The target is an archaeal protein with an endonuclease/exonuclease/phosphatase domain, and the binder is a nanobody, a single antibody domain that reaches its target mainly through three loops: CDR1, CDR2 and CDR3.

Target sequence: MKILNWNTHPNNNRTSQALSMFEDLDPDIITLQEVSQEFSQEIELYAKDKSLHVNLTLDWIRRGKPYYLVTILKDIPLETKDLLYRTRRNGLLSKALGWKETLNYSVAELEAQTIINGHLEHHAGPITRRRQLDEMLAQLGDDTNILGVDLNQWFPFEKKSNKRLLRKHNLTDIVRGRTVSNGLCLDGIIVSEDLAQLEYDFEKQFRHGSDHYPLFVEFYD
Starting nanobody: DVQLVESGGGSVQAGGSLRLSCAASGKDLNLLEMGWFRQAPGKEREGVAAGLTFSGSTYYADSVKGRFTVSLDNAENTVYLQMNSLKPEDTALYYCAASRSATTGRLEPRFLAYWGQGTQVTVSS

Here is the predicted structure of the unmutated complex.
Amino acid sequence: MKILNWNTHPNNNRTSQALSMFEDLDPDIITLQEVSQEFSQEIELYAKDKSLHVNLTLDWIRRGKPYYLVTILKDIPLETKDLLYRTRRNGLLSKALGWKETLNYSVAELEAQTIINGHLEHHAGPITRRRQLDEMLAQLGDDTNILGVDLNQWFPFEKKSNKRLLRKHNLTDIVRGRTVSNGLCLDGIIVSEDLAQLEYDFEKQFRHGSDHYPLFVEFYD
Amino acid sequence: DVQLVESGGGSVQAGGSLRLSCAASGKDLNLLEMGWFRQAPGKEREGVAAGLTFSGSTYYADSVKGRFTVSLDNAENTVYLQMNSLKPEDTALYYCAASRSATTGRLEPRFLAYWGQGTQVTVSS
């Protein structure tokens, strides 16, 4: 099983190289955050050409401009959900300051897996982000769970706290090292223990116009 | 909370035309997919046509391709269905449906979160 998780950046101008990377790695599951409207249209065409399935929802809005969460799958999901965060930063204040208004996370139910694509609110405090993570974890399925996420865990105590929370849910973040060019570890590939116990290779890819590294894992059974 | 209000249903002779419209209202709309589904008596609900608000892409059931046209007015959160060359087998209750997510290339009810109450379309021979 091959998984790619990537925050693509709102101003990404290397989308053709990004699509070439998707084709070369041939992941079974791709979770993307901060996808521009232009890039989402390129992904739609790419997926149609490759007979892939795409689920999109609104990631965030900034000054009326939308950005998307995009999940790309080889298999048709049994169900998808469009889920709003109940816990959000004050939308009126965010609009007045021209800040991101993080809105949604996405859930796709496959026959044997639950796929969650999430992006915790950048301009929120750690308490708000923790509550948003709790909301996502309430959507875990009864079988194998796979989360492709940008946790925005800016503070060292957040990373520790999130690790403990994930362990309580029998989940492991398999990502190692920095995920952003500034040296932080904000992004995760979080899997159920049955996957985490397999042999796997984790590798960061070239950033291709993002400040975040594309995160790639291959699991062997 | 998203509410969908349909209009434009009615009765026509075979070969005739009808235009359906559906307006969405509510808080935090940001709909990515809007479309039309139908259910004939004794049959399961089936996809007719849908559009994607972010790209303008449209999808059609094979049975309606070339006869029906779906269109979106993103500024008004409104979806239209122009139905031409109507046949008796097009007789059904037509539902508007929408979602804040989009599953591209799919006309399946399980991927739509919000539903209207339906408008009857009757095509007589």
């Amino acid at each position: 099983m091959k998984i790619l998780n990537w925050n693509t950046h709102p101003n990404n101008n290397r989308t053709s190289q990004a699509l070439s990377m998707f084709e070369d790695l041939d992941p079974d599951i791709i979770t993307l955050q901060e996808v521009s409207q232009e890039f989402s249209q390129e992904i739609e065409l790419y997926a149609k050409d490759k007979s892939l399935h795409v689920n999109l929802t609104l990631d965030w809005i900034r000054r009326g401009k939308p950005y998307y969460l995009v999940t790309i799958l080889k298999d048709i999901p049994l169900e998808t959900k469009d889920l709003l965060y109940r816990t959000r930063r004050n939308g009126l204040l965010s609009k007045a300051l021209g800040w991101k208004e993080t809105l949604n996370y996405s859930v796709a139910e496959l026959e044997a897996q639950t796929i969650i694509n999430g992006h915790l609110e950048h301009h929120a405090g750690p308490i708000t982000r923790r509550r948003q993570l709790d909301e996502m974890l309430a959507q875990l399925g009864d079988d194998t769970n796979i989360l492709g996420v940008d946790l925005n865990q800016w503070f060292p105590f957040e990373k520790k706290s999130n690790k403990r929370l994930l362990r309580k849910h029998n989940l492991t973040d398999i990502v190692r090292g920095r995920t952003v060019s500034n040296g932080l570890c904000l992004d995760g590939i979080i899997v159920s223990e049955d996957l985490a116990q397999l042999e796997y290779d984790f590798e960061k890819q070239f950033r291709h116009g993002s400040d975040h590294y594309p995160l790639f894992v291959e699991f062997y059974d | 909370d998203v509410q969908l209000v349909e209009s434009g249903g009615g009765s026509v002779q075979a070969g005739g035309s009808l235009r359906l419209s559906c307006a969405a209202s509510g808080k935090d709309l940001n709909l990515l997919e809007m479309g039309w589904f139908r259910q004939a008596p004794g049959k399961e609900r089936e996809g007719v046509a849908a559009g994607l608000t972010f790209s303008g892409s449209t999808y059609y059931a094979d049975s309606v391709k070339g006869r029906f046209t779906v269109s979106l007015d993103n500024a008004e959160n409104t979806v239209y269905l122009q139905m031409n060359s109507l046949k008796p087998e097009d007789t059904a209750l037509y539902y508007c449906a929408a979602s804040r997510s989009a599953t591209t290339g799919r006309l399946e009810p399980r991927f739509l979160a919000y539903w209207g109450q339906g408008t009857q379309v009757t095509v007589s021979s």

Residues are numbered sequentially along each chain, not by an antibody scheme. Structures and binding outcomes alike are computed here; nothing has been measured in the laboratory.

In the starting model, all three loops touch the target. In CDR1, Asp28 forms a salt bridge with target Arg88, and Leu32 packs against target Leu56, Thr57 and Tyr68. In CDR2, Phe54 packs on target Ser40, Leu56 and Tyr68, while Ser55, Ser57 and Tyr59 hydrogen-bond to target Glu44. CDR3 does most of the work. Ala102 and Thr104 pair backbone to backbone with target Leu56 and Val54, Arg100 lies over Asp82 and Leu84, and Phe111 packs on Pro77, Glu79 and Thr80.

Each mutant below is built on the template, the best design so far. A mutant with better predicted binding becomes the new template; otherwise the template stays.

### Mutant 1: arginine 100 to leucine, threonine 104 to serine

Predicted binding is far weaker with these two CDR3 mutations. In the template, the backbone of Arg100 hydrogen-bonds to target Thr57 and Asp82, and its side chain packs on Asp82 and Leu84. Thr104 packs on Glu44 and Val54 and pairs with Val54 through its backbone. The mutant has no reliable modelled pose, so its new contacts cannot be read. Leucine lacks the positive charge that suits Asp82, which may contribute, but the pair does not show which mutation matters more.

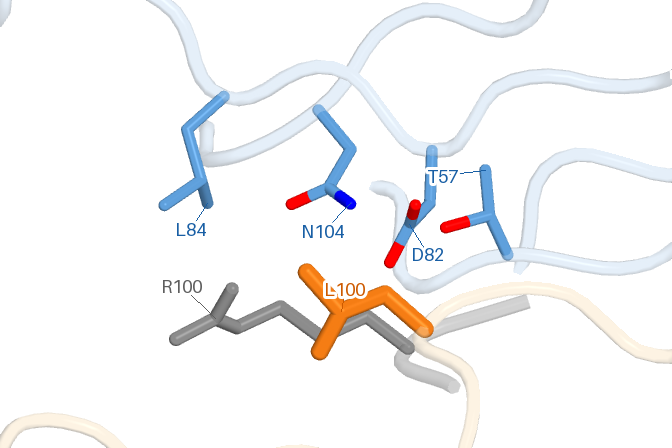
Arginine 100 to leucine, laid onto the earlier design's pose near target Thr57, Asp82, Leu84 and Asn104, with the old side chain in gray, the new one in orange and target residues in blue. Throughout, dashed lines are the polar contacts of just the one model drawn; the text counts only contacts that most of the models share.

### Mutant 2: serine 101 to histidine

Predicted affinity falls steeply. Ser101 sits in the middle of CDR3, only grazing target Asn55, Leu56, Thr57 and Asp82. With histidine there, the model finds no placement it can trust. A likely reason is size: the larger ring may not fit where a small serine lies close to the target.

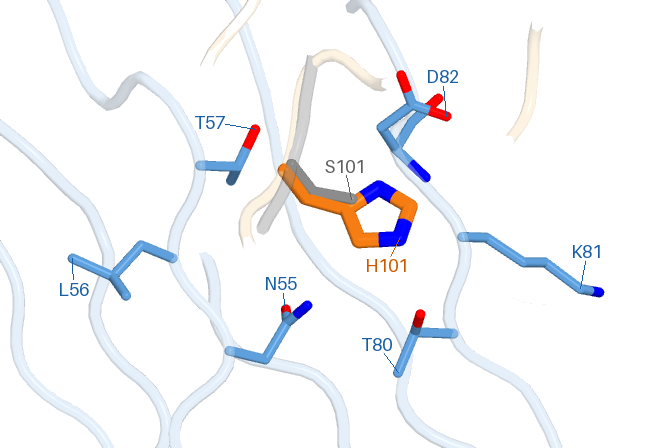
Serine 101 to histidine, laid onto the earlier design's pose, with target Asn55, Leu56, Thr57, Thr80, Lys81 and Asp82.

### Mutant 3: serine 99 to tyrosine

The modelled interface deteriorates badly. Ser99, near the start of CDR3, makes only a light contact with target Asp82 in the template. The tyrosine mutant again yields no dependable pose, so there is no new contact to compare. Tyrosine is much bulkier than serine, and crowding beside Asp82 is a plausible cause.

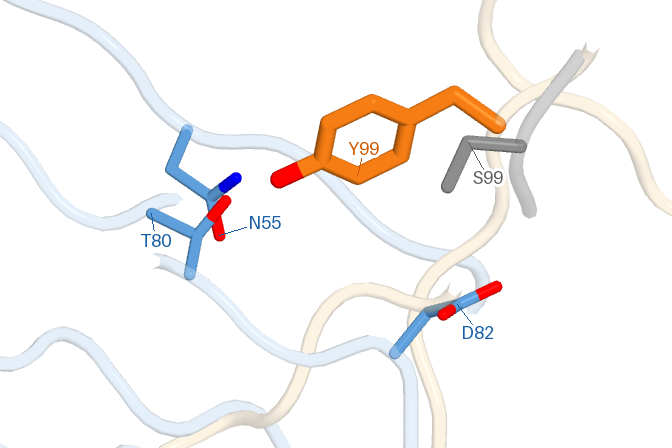
Serine 99 to tyrosine, laid onto the earlier design's pose, with target Asn55, Thr80 and Asp82.

### Mutant 4: glycine 105 to tyrosine

Computed binding goes up, and this mutant becomes the template. Gly105, in CDR3, has no side chain and no steady contact with the target. Tyr105 packs on target His53 and Ile76, probably because its aromatic ring offers a broad surface where glycine offers none.

The rest of the interface adjusts too. Phe54 gives up its packing on Leu56 and its backbone hydrogen bond to Gln37, but now packs on Leu58 and Pro66. The Thr104 side chain gains a hydrogen bond to the backbone of Val54, while Ser55 loses its hydrogen bond to Glu44.

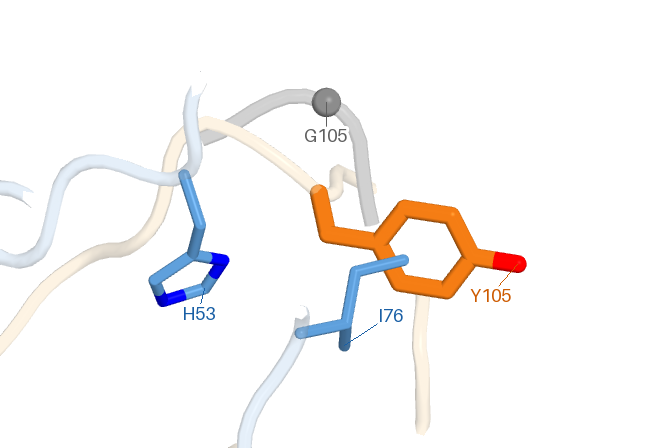
Glycine 105 to tyrosine, with target His53 and Ile76.

### Mutant 5: serine 101 to arginine, arginine 106 to serine

Predicted binding is much weaker. In the new template, Ser101 packs on target Thr57, and Arg106 forms a salt bridge with target Glu44. Neither replacement can be placed with confidence. Serine at 106 has no charge with which to keep that salt bridge, and arginine at 101 is another large side chain in a spot held by a small one. Either could account for the drop, and this mutant cannot separate them.

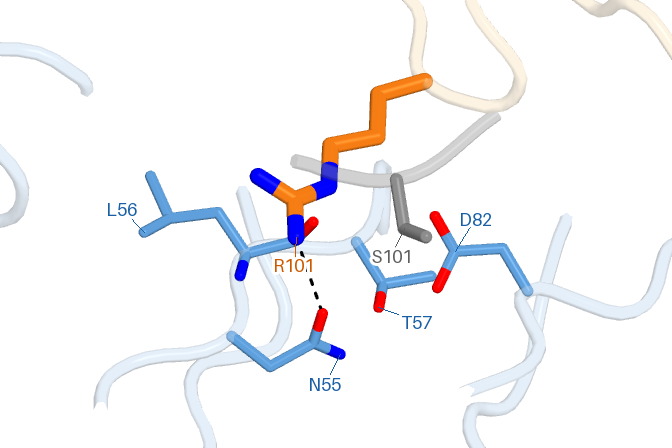
Serine 101 to arginine, with target Asn55, Leu56, Thr57 and Asp82.

### Mutant 6: arginine 100 to isoleucine, phenylalanine 111 to tyrosine

Predicted affinity is far lower, and the whole pose shifts. Ile100 still packs on target Asp82 but loses Leu84, and its backbone hydrogen bond moves from Asp82 to Thr57. At the far end of CDR3, Phe111 packs on Ile76, Pro77 and Thr80. Tyr111 instead packs on His53 and Thr80 and hydrogen-bonds to the backbone of Pro77. Elsewhere, Ser101 loses Thr57 and Thr104 loses Glu44. The loss of arginine's charge beside Asp82 may hurt, but the two mutations arrive together and share the result.

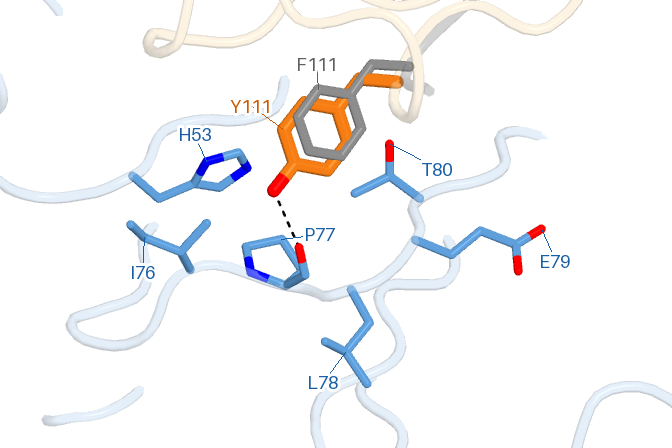
Phenylalanine 111 to tyrosine, with target His53, Ile76, Pro77, Leu78, Glu79 and Thr80.

### Mutant 7: aspartate 28 to proline

Computed binding goes down sharply. Asp28, in CDR1, packs on target Leu84 and forms a salt bridge with target Arg88. Proline carries no charge, so it cannot make that salt bridge, which is the simplest explanation for the loss. The model offers no trustworthy pose to show what proline does instead.

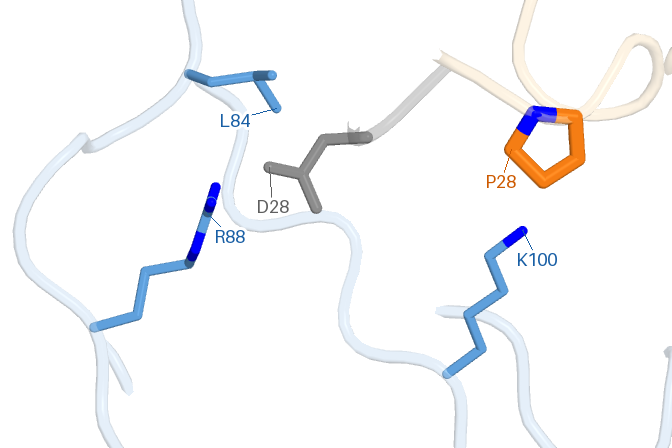
Aspartate 28 to proline, laid onto the earlier design's pose, with target Leu84, Arg88 and Lys100.

### Mutant 8: threonine 103 to serine, alanine 113 to lysine

Predicted affinity rises, and both mutations pass into the template. Thr103 packs on target His53 and Asn55; Ser103 trades that packing for a hydrogen bond to His53. Ala113, at the end of CDR3, merely brushes Asp82, whereas Lys113 hydrogen-bonds to both the side chain and the backbone of Thr80. Lysine's long polar side chain can form bonds that alanine's cannot, so it may be helping. The gain still belongs to the pair, since neither mutation is tested alone.

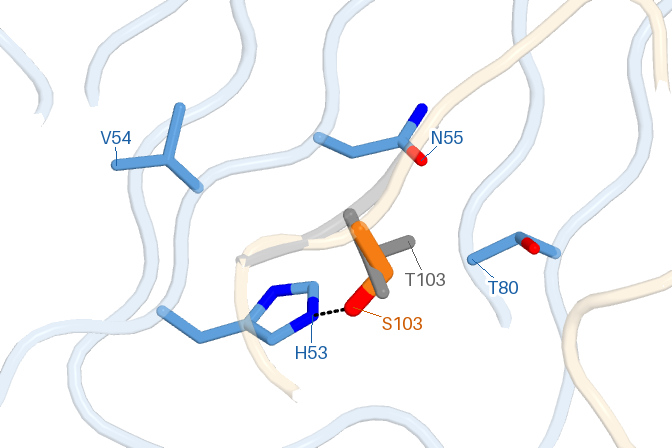
Threonine 103 to serine, with target His53, Val54, Asn55 and Thr80.

### Mutant 9: arginine 110 to lysine, phenylalanine 111 to tyrosine

The modelled interface is far poorer. Position 110 changes little: arginine lightly touches target Ile76, Pro77 and Leu78, and lysine lightly touches the last two. Position 111 changes more. Phe111 packs on Ile76, Pro77, Glu79 and Thr80, while Tyr111 keeps packing only on Thr80 and adds a hydrogen bond to the backbone of Pro77. Thr104 also loses Glu44. Tyrosine's polar hydroxyl may suit this partly greasy patch less well, though the pair alone cannot prove it.

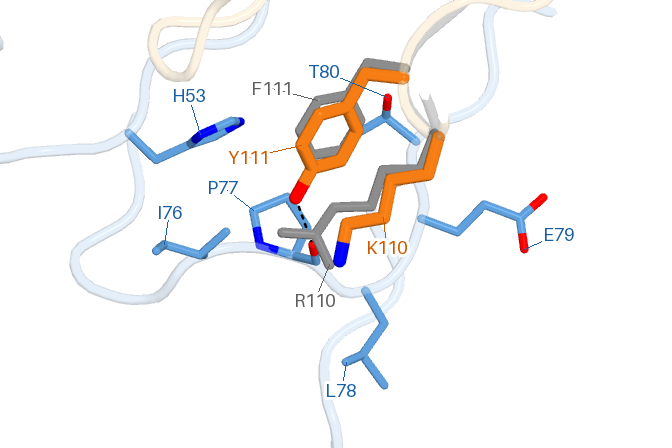
Phenylalanine 111 to tyrosine and arginine 110 to lysine, with target His53, Ile76, Pro77, Leu78, Glu79 and Thr80.

### Mutant 10: phenylalanine 111 to tyrosine

On its own, this mutation makes predicted binding much weaker. Tyr111 still packs on target Pro77, Glu79 and Thr80 and hydrogen-bonds to the backbone of Pro77, but its packing on Ile76 is gone. Farther away, Phe54 loses Leu58 and Pro66, and Arg100 loses Leu84. The new hydrogen bond apparently does not repay the lost nonpolar contact.

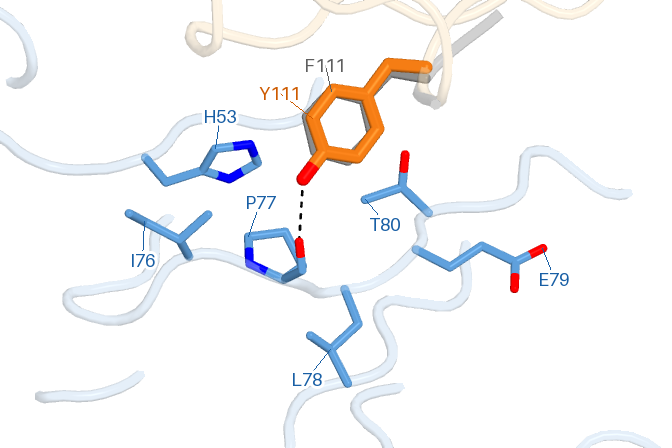
Phenylalanine 111 to tyrosine, with target His53, Ile76, Pro77, Leu78, Glu79 and Thr80.

### Mutant 11: glycine 56 to asparagine

Predicted affinity drops a long way. Neither Gly56 nor Asn56, in CDR2, holds a steady contact with the target. The visible changes lie elsewhere: Phe54 loses its packing on Leu58 and Pro66, and Ser103 loses its hydrogen bond to His53. Adding a side chain where glycine has none may disturb the loop that carries Phe54, but the contacts only hint at this.

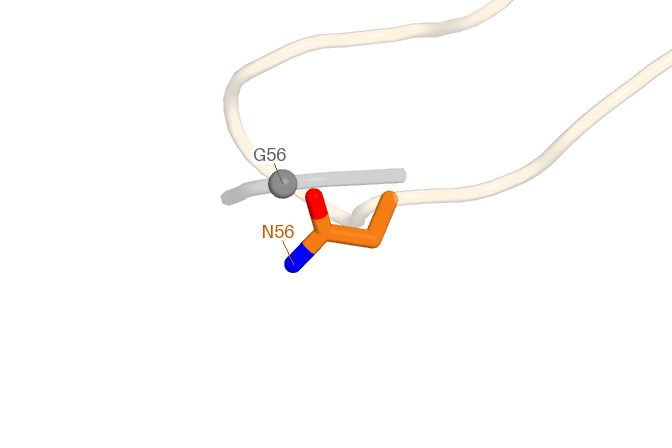
Glycine 56 to asparagine, with no target residue close enough to be drawn.

### Mutant 12: serine 55 to glycine

Predicted binding is essentially unchanged, and the template stays. Ser55, in CDR2, only skims target Gln37 and Gln41; Gly55 skims Gln37 alone. With so little contact to lose, removing the side chain would be expected to cost little.

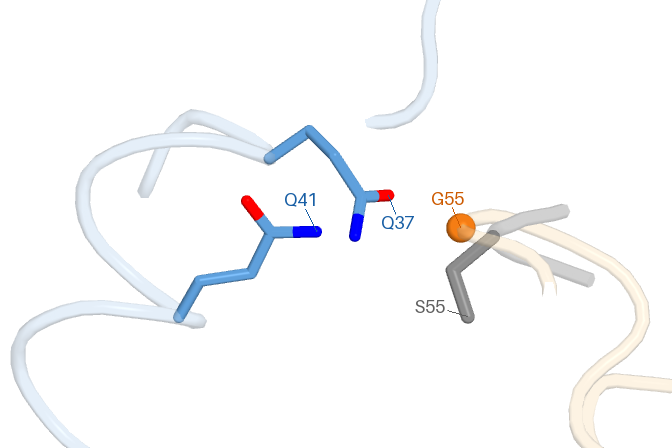
Serine 55 to glycine, with target Gln37 and Gln41.

### Mutant 13: serine 55 to tryptophan, arginine 110 to lysine

Computed binding holds level, so the template is kept. Yet the contacts change a good deal. Trp55 packs on target Gln37, Ser40, Gln41, Glu44, Leu56 and Tyr68, and hydrogen-bonds to Tyr68. Lys110 hydrogen-bonds to the backbone of Pro77, while Phe111 loses Glu79. The contacts do not explain why so much added packing brings no predicted gain.

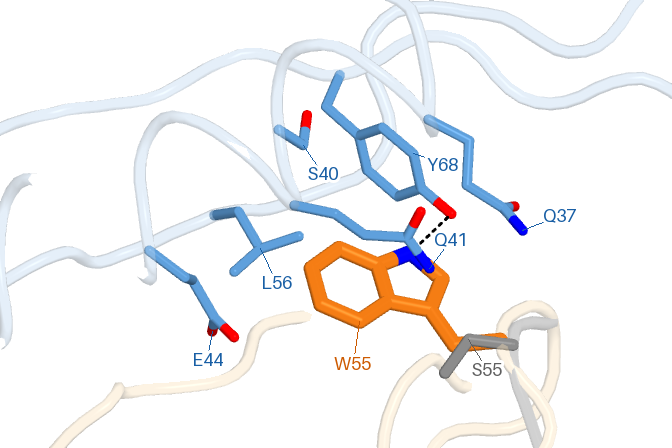
Serine 55 to tryptophan, with target Gln37, Ser40, Gln41, Glu44, Leu56 and Tyr68.

### Mutant 14: serine 55 to tryptophan, phenylalanine 111 to tyrosine

Predicted affinity is far lower. Trp55 makes the same broad set of contacts as in the previous mutant. Tyr111 packs on target Thr80 and hydrogen-bonds to the backbone of Pro77, but loses its packing on Ile76, Pro77 and Glu79. Ser103 and Thr104 also lose His53 and Glu44. The loss of nonpolar packing at 111 is a reasonable suspect, as the tyrosine mutation alone is also predicted to be harmful.

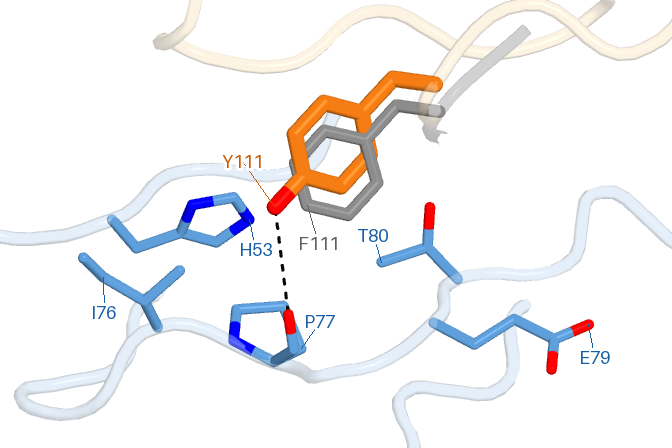
Phenylalanine 111 to tyrosine, with target His53, Ile76, Pro77, Glu79 and Thr80.

### Mutant 15: threonine 53 to arginine, phenylalanine 111 to tyrosine

The modelled interface deteriorates greatly. Position 53, in CDR2, has no steady target contact with either side chain. Tyr111 now only grazes target His53, Ile76, Pro77 and Thr80, without the hydrogen bond seen in other tyrosine mutants. Tyr105 gains His53, and Thr104 loses Glu44. Weakened packing at 111 fits the result, but the effect of Arg53 remains unknown.

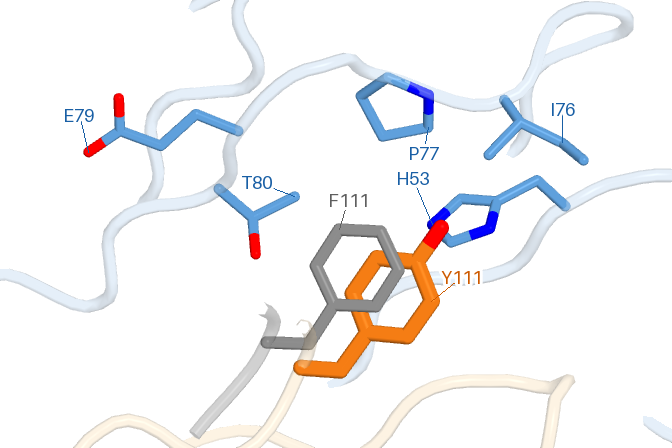
Phenylalanine 111 to tyrosine, with target His53, Ile76, Pro77, Glu79 and Thr80.

### Mutant 16: arginine 100 to aspartate

Predicted binding is drastically weaker. Arg100 packs on target Asp82 and Leu84, and its backbone hydrogen-bonds to Asp82. Aspartate reverses the charge and would set two negative side chains near each other, so repulsion is a likely cause. No pose is reliable enough to show where Asp100 goes.

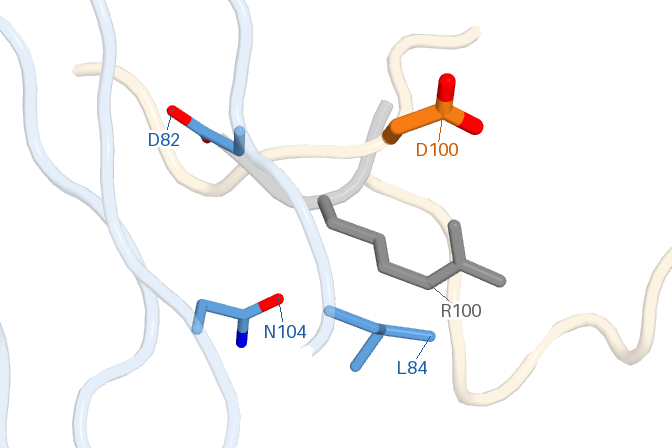
Arginine 100 to aspartate, with target Asp82, Leu84 and Asn104.

### Mutant 17: glycine 56 to asparagine, phenylalanine 111 to tyrosine

Computed binding falls heavily. Asn56 again touches nothing steadily. Tyr111 packs on target His53, Pro77 and Thr80 and hydrogen-bonds to the backbone of Pro77, without Ile76 or Glu79. Phe54 loses Leu58 and Pro66, and Ser103 loses His53. Each mutation is predicted to be harmful alone, so a poor result together is unsurprising.

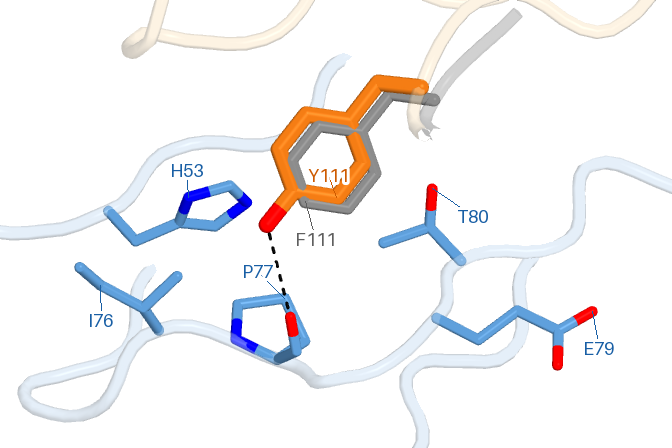
Phenylalanine 111 to tyrosine, with target His53, Ile76, Pro77, Glu79 and Thr80.

### The final design

The best design is the template that emerged from mutant 8. It carries tyrosine 105, serine 103 and lysine 113, and its predicted binding is far stronger than that of the starting nanobody.

Final sequence: DVQLVESGGGSVQAGGSLRLSCAASGKDLNLLEMGWFRQAPGKEREGVAAGLTFSGSTYYADSVKGRFTVSLDNAENTVYLQMNSLKPEDTALYYCAASRSASTYRLEPRFLKYWGQGTQVTVSS

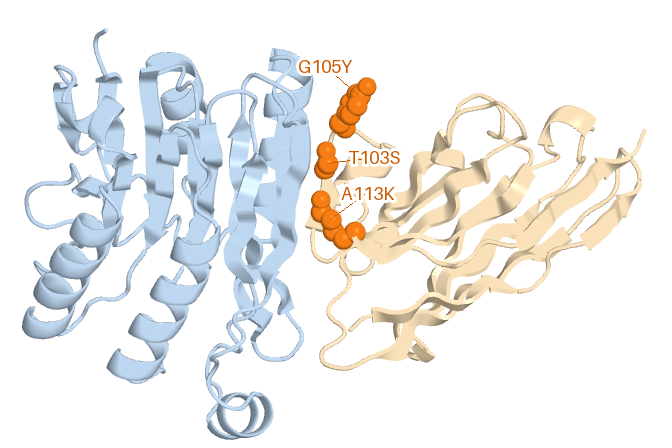
The whole final complex, with the target in pale blue, the binder in pale orange and the side chains that differ from the start shown as orange spheres.

### What this target wants from a binder

The predictions favor a CDR3 that lies along the target's strands, with Ala102 and Thr104 pairing through their backbones with Leu56 and Val54. Position 100 favors arginine beside Asp82: aspartate alone is predicted to be very harmful, and leucine and isoleucine fare badly in pairs. Positions 99 and 101 favor small serine. Tyrosine at 99 and histidine at 101 are each predicted to cost a great deal.

Position 111 favors phenylalanine, packed on Ile76 and its neighbors; every mutant with tyrosine there is predicted to be much weaker. Position 105 favors an aromatic side chain over none. Serine 103 and lysine 113 help as a pair, with their separate shares unknown.

Opposite charges matter at the edges. Asp28 faces Arg88, and proline there is predicted to be costly. Arg106 faces Glu44, though its value is tested only alongside a second mutation. In CDR2, glycine 56 is best left alone, while position 55 tolerates glycine and, together with lysine 110, tryptophan. That last case carries a general lesson: more contacts do not guarantee stronger predicted binding.